Interviewer: An aspartate juts from a helix of the bacterial XisI protein, at the site our nanobody faces.

The target: MERISYSQIIQDILRNHSANDVANGTDVQLLFDAERHHYQVLNIGWKEQRRIYGVIIHVDIQDNKIWIQRDGTEIGIANELIAAGVPKEDIVLGFHAPYKRQFTDFAVG

The starting nanobody: EVQLLESGGGEVQPGGSLRLSCAASGFTFRYNWMSWYRQAPGKQREWVSTIFGLGITAYAESVKGRFTISRDNAKNTLYLQMSSLRAEDTAVYYCAKPKPGGSIRGGEADSWGQGTLVTVKP

Folding the sequences together gives this model.
Amino acid sequence: MERISYSQIIQDILRNHSANDVANGTDVQLLFDAERHHYQVLNIGWKEQRRIYGVIIHVDIQDNKIWIQRDGTEIGIANELIAAGVPKEDIVLGFHAPYKRQFTDFAVG
Amino acid sequence: EVQLLESGGGEVQPGGSLRLSCAASGFTFRYNWMSWYRQAPGKQREWVSTIFGLGITAYAESVKGRFTISRDNAKNTLYLQMSSLRAEDTAVYYCAKPKPGGSIRGGEADSWGQGTLVTVKP
């Protein structure tokens, strides 16, 4: 029985977010670089005359830890990683300045 | 339109077993996490179990070792195998499509089924 990798867990979480976020004439796109371990969910499109283009979620794997670089769901990605079996010590809240990370239950780096 | 239809509820003796089913339509089933919740008379709805897209599962402490969540992506169907049933398991059981990034344990869901009643007799 093969163990599910962090890459697979991240991709599953992000697919779950993309399946439910299509709205208002925009497209939710997944950009996965599984070789270098960069995973993004983007919102792309037009709202009337305004260009919509932005990263909603950005997750990396660095040094065998999962770095949440951006979480447009507040803290939801970290909680989903824990629910999928990722230990807290392998999760870094990359969107926090380094000195703030010591005040969480997650890894500092 | 998302539709969730539970079935398989009924009366059972303590220590018995039941298998609940939830037929799903109106969304890409295999990409979505799916959950079971239950609500006993006079109580708040509580989380029972979640199955993730890769088949990873999570359970409330009260049901661990007794309940098994599963899915059949080819049939767009979610299951809950319940064993060693107790009186405290009596409730209406709901199939749900959790809100991504929301509180699964807090019951934040995009869609709910109508529920199926499970009664464990004394």

Where does that aspartate fit in?

Designer: It is target D12, numbering each chain sequentially rather than by an antibody scheme, and it meets the binder's CDR1 and CDR2 loops. All structures and binding effects here are computed, not measured in a laboratory.

Interviewer: What does F52->T + L54->G do to complex formation?

Designer: It is predicted to favour it, making this the current lead. In CDR2, F52 lay against target A83 and A84, and L54 against I4, Q8 and D12. Now T52 and the G54 backbone hydrogen-bond to D12. The pose shifts and binder W33 rearranges its contacts, so neither mutation earns sole credit.

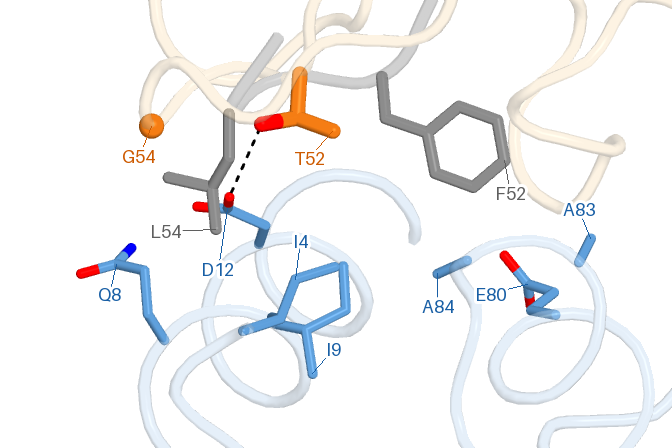
F52->T + L54->G near target Q8, D12 and A84, with old side chains gray, new ones orange and target residues blue. Only one of the repeated predictions is pictured each time, with dashes for its possible hydrogen bonds; the text counts only contacts that most of the models share.

Interviewer: Evaluate P100->Y: better binder, worse, or equivalent?

Designer: Far worse, by prediction. This CDR3 proline rests against target N16 and N20, whereas the tyrosine variant cannot be placed reliably. The loop may need proline's compact, rigid ring.

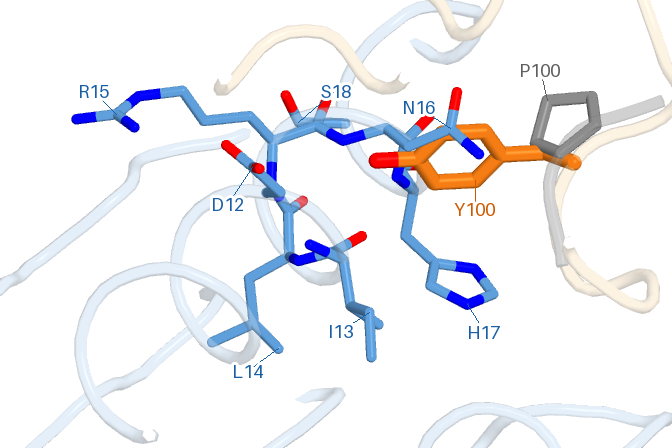
P100->Y overlaid on the earlier pose, near target N16 and H17.

Interviewer: Tell me what Y31->E + K97->Y does to affinity.

Designer: It lowers predicted affinity and leaves the pose uncertain. Y31 in CDR1 leans on target R15, while binder K97 has no stable contact. Glutamate could in principle pair with arginine, but it gives up the aromatic face. Either mutation could be responsible.

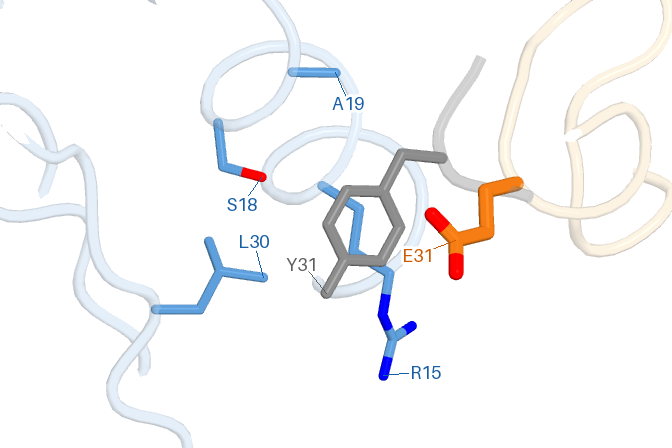
Y31->E near target R15, S18 and A19.

Interviewer: Is G101->I a gain-of-affinity mutation?

Designer: No, predicted affinity falls sharply, with no dependable pose. G101 in CDR3 only grazes target N16, H17, I75 and E80, and a branched side chain probably lacks room there.

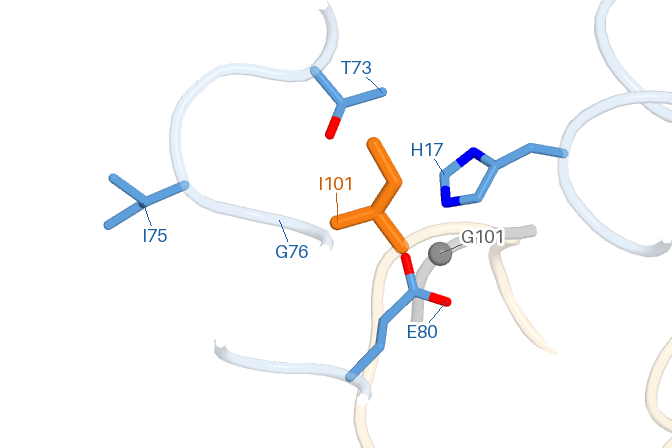
G101->I near target H17, I75 and E80.

Interviewer: Does W33->F tend to improve or spoil binding?

Designer: It improves predicted binding greatly and joins T52 and G54 in the current lead. In CDR1, W33 touched target D12, I13 and N16 and hydrogen-bonded to D12's backbone. F33 lets go of D12, keeps I13 and N16, and gains a backbone hydrogen bond to N16. Binder P100 trades N16 for A19. The smaller ring seemingly fits this helix better.

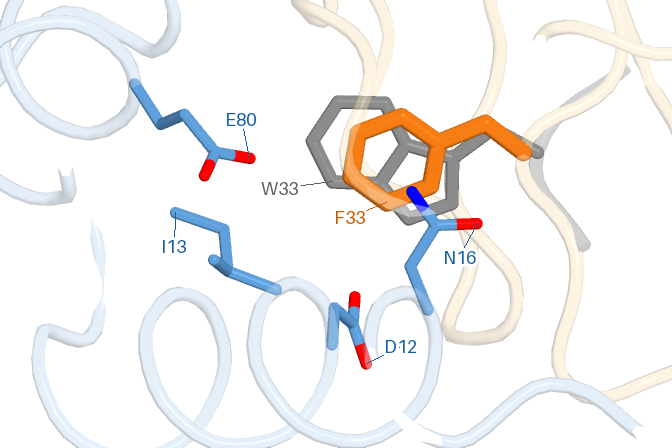
W33->F near target D12, I13 and N16.

Interviewer: Is the G54->Q variant stronger or weaker than the current lead?

Designer: Much weaker, in the prediction. G54's backbone bonds to target D12, and with glutamine no clear pose emerges. That close approach may leave little space for a side chain.

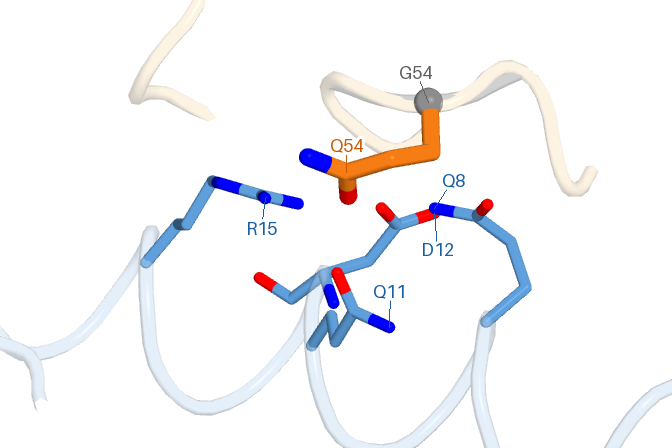
G54->Q overlaid on the earlier pose, near target Q8 and D12.

Interviewer: Predict how T52->N + R105->W affects complex formation.

Designer: It is expected to be strongly disfavoured. Binder T52 bonds to target D12, and R105 in CDR3 rests on A83. The variant has no trustworthy pose, so I cannot say which larger side chain is at fault.

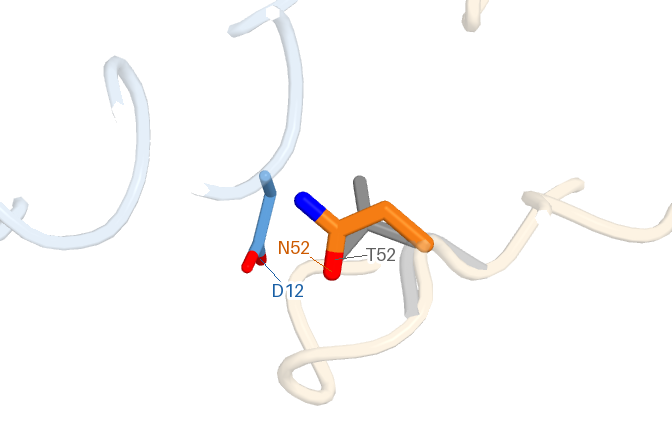
T52->N overlaid on the earlier pose, beside target D12.

Interviewer: How does Y31->T + R105->M rate: better, worse, or equivalent?

Designer: A far worse predicted binder. Methionine keeps the contact with target A83, but threonine loses tyrosine's hold on R15. Binder F33, I56 and I104 also part from target I13, Q8 and A84, respectively. The missing ring is a plausible cause, though it is not isolated.

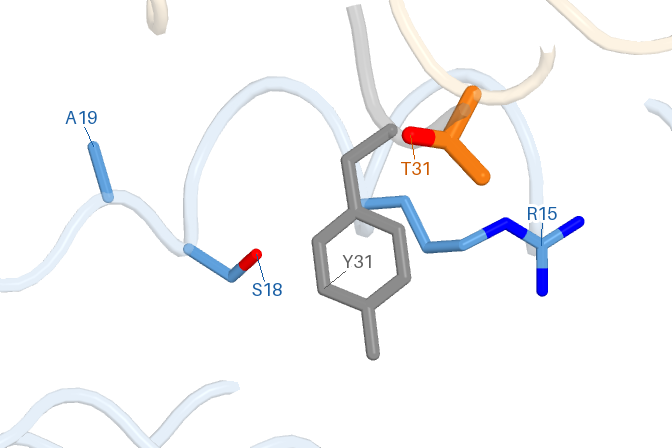
Y31->T near target R15, S18 and A19.

Interviewer: What does G54->W do to affinity?

Designer: It lowers modelled affinity steeply, and the placement becomes unreliable. A bulky indole probably cannot fit where glycine brings the backbone up to target D12.

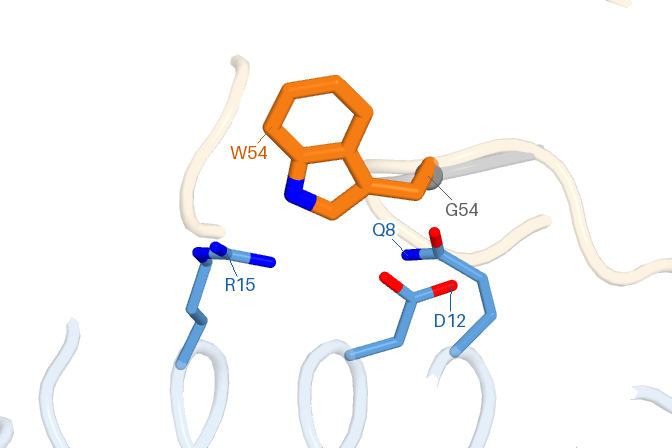
G54->W overlaid on the earlier pose, near target Q8, D12 and R15.

Interviewer: Does G26->A + G54->Q gain affinity?

Designer: No, computed affinity drops heavily, without a convincing pose. G26 in CDR1 makes no lasting target contact, whereas G54 bonds to target D12. G54->Q already fares badly alone, so it could explain the loss.

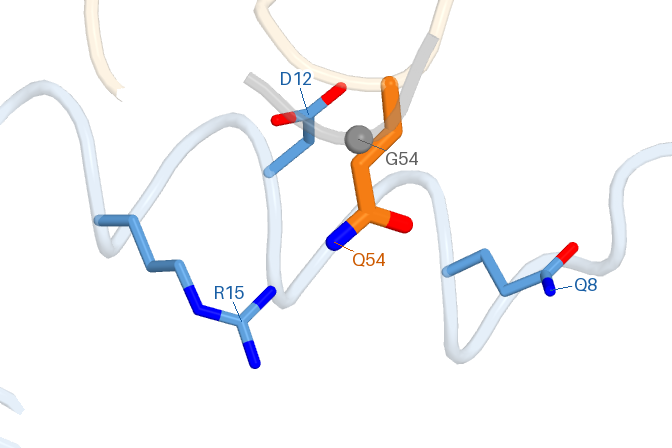
G54->Q near target Q8, D12 and R15.

Interviewer: Would G54->A improve binding or spoil it?

Designer: It is predicted to spoil it, though less than glutamine or tryptophan. Alanine keeps the backbone bond to target D12 and touches Q8, but binder I56 loses Q8 and I104 loses A84. Even a methyl group appears to disturb the fit.

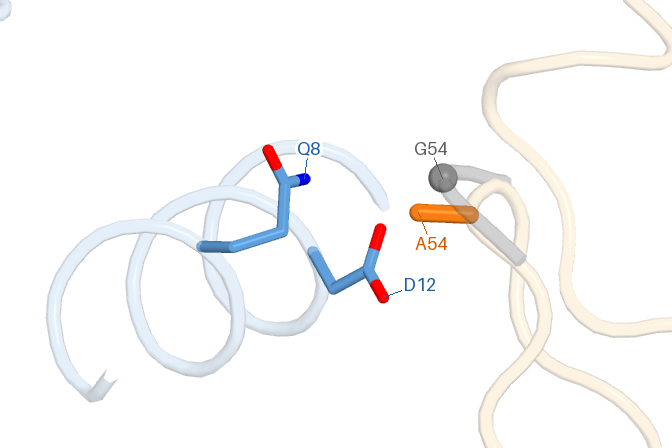
G54->A near target Q8 and D12.

Interviewer: Which describes T28->S + G102->E, stronger or weaker?

Designer: A weaker predicted binder. Position 28 in CDR1 has no steady partner either way, and position 102 in CDR3 skims target N16, I75 and E80 before and after. Binder P100 even gains contact with N20. The contacts do not explain the decline, although repulsion from E80 is conceivable.

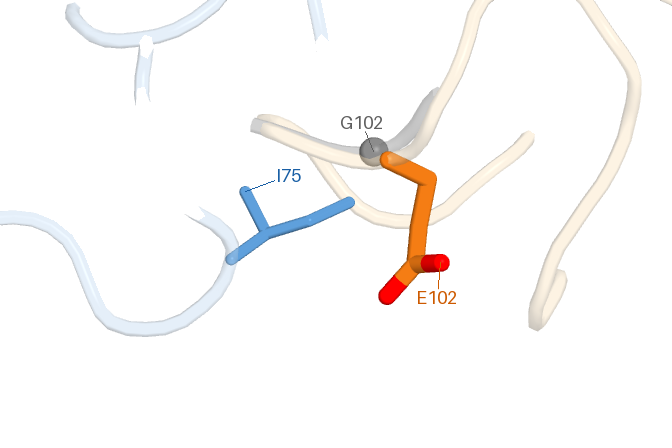
G102->E near target I75.

Interviewer: What is the outlook for complex formation with F33->W + I56->S?

Designer: Strongly disfavoured in the prediction, with the pose unresolved. Binder F33 sits against target I13 and N16, and I56 in CDR2 covers Q8 and I9. Small, polar serine may forfeit that packing, but restoring tryptophan could account for the loss by itself.

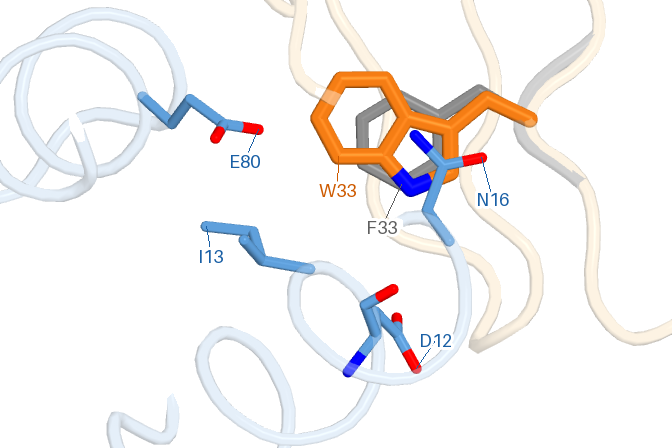
F33->W overlaid on the earlier pose, near target I13 and N16.

Interviewer: Evaluate F33->W + T52->V against the current lead.

Designer: A much worse predicted binder, with no settled placement. Valine has threonine's shape but lacks the hydroxyl for bonding to target D12. Its effect cannot be separated from that of replacing F33 against I13 and N16.

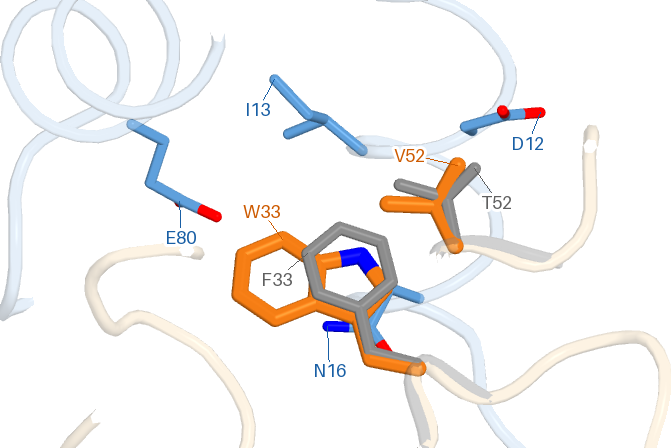
F33->W + T52->V overlaid on the earlier pose, near target D12, I13 and N16.

Interviewer: Tell me how G26->A + G101->V changes affinity.

Designer: It greatly lowers expected affinity and leaves the pose in doubt. Binder G26 has no regular target partner, while G101 brushes target H17, I75 and their neighbours. Valine may crowd that spot, as suspected for isoleucine, though G26->A could contribute.

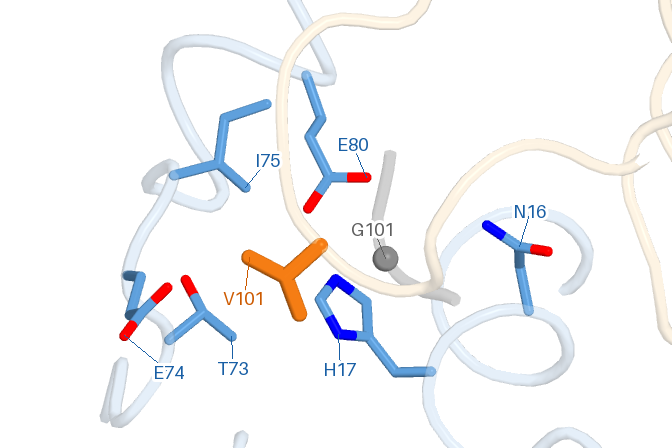
G101->V overlaid on the earlier pose, near target H17, I75 and E80.

Interviewer: Is F33->W + T52->D a gain in affinity?

Designer: No, it is a large predicted loss, with no credible pose. Aspartate would put a negative charge where threonine bonds to target D12, inviting repulsion. Again, tryptophan's return beside I13 and N16 clouds the attribution.

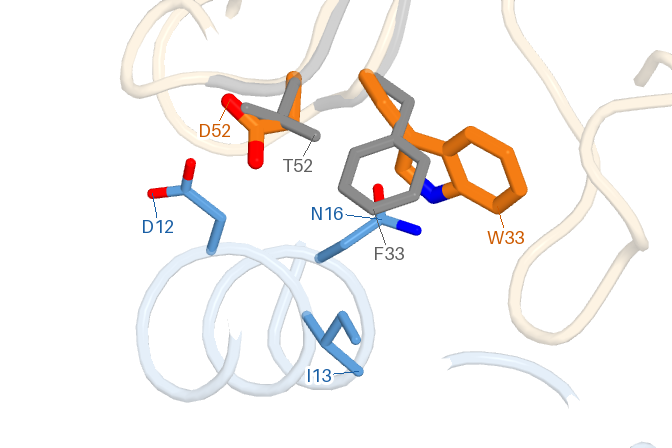
F33->W + T52->D overlaid on the earlier pose, near target D12, I13 and N16.

Interviewer: Which design comes out best?

Designer: The one carrying W33->F + F52->T + L54->G. It is predicted to bind far better than the start, with moderate confidence in its interface.

Its sequence: EVQLLESGGGEVQPGGSLRLSCAASGFTFRYNFMSWYRQAPGKQREWVSTITGGGITAYAESVKGRFTISRDNAKNTLYLQMSSLRAEDTAVYYCAKPKPGGSIRGGEADSWGQGTLVTVKP

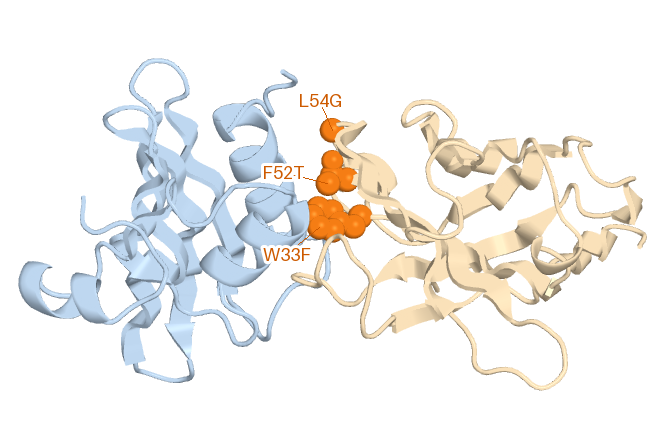
The final complex, with the target pale blue, the binder pale orange and side chains that differ from the start as orange spheres.

Interviewer: So what does this target want from a binder?

Designer: The predictions favour a compact CDR2 around target D12, with threonine offering a hydroxyl at 52 and glycine presenting its backbone at 54. At binder position 33 they prefer phenylalanine to tryptophan against I13 and N16.

Around that core, the best design keeps aromatic Y31 on target R15, hydrophobic I56 on Q8 and I9, compact P100 on A19, I104 on A83 and A84, and R105 on A83. The case for Y31, I56 and R105 rests on paired mutations, and that for I104 on contacts alone.

Avoid adding side chains at binder position 54, branched bulk at 101 or tyrosine at 100. Less certainly, avoid acidic residues facing target D12 or E80.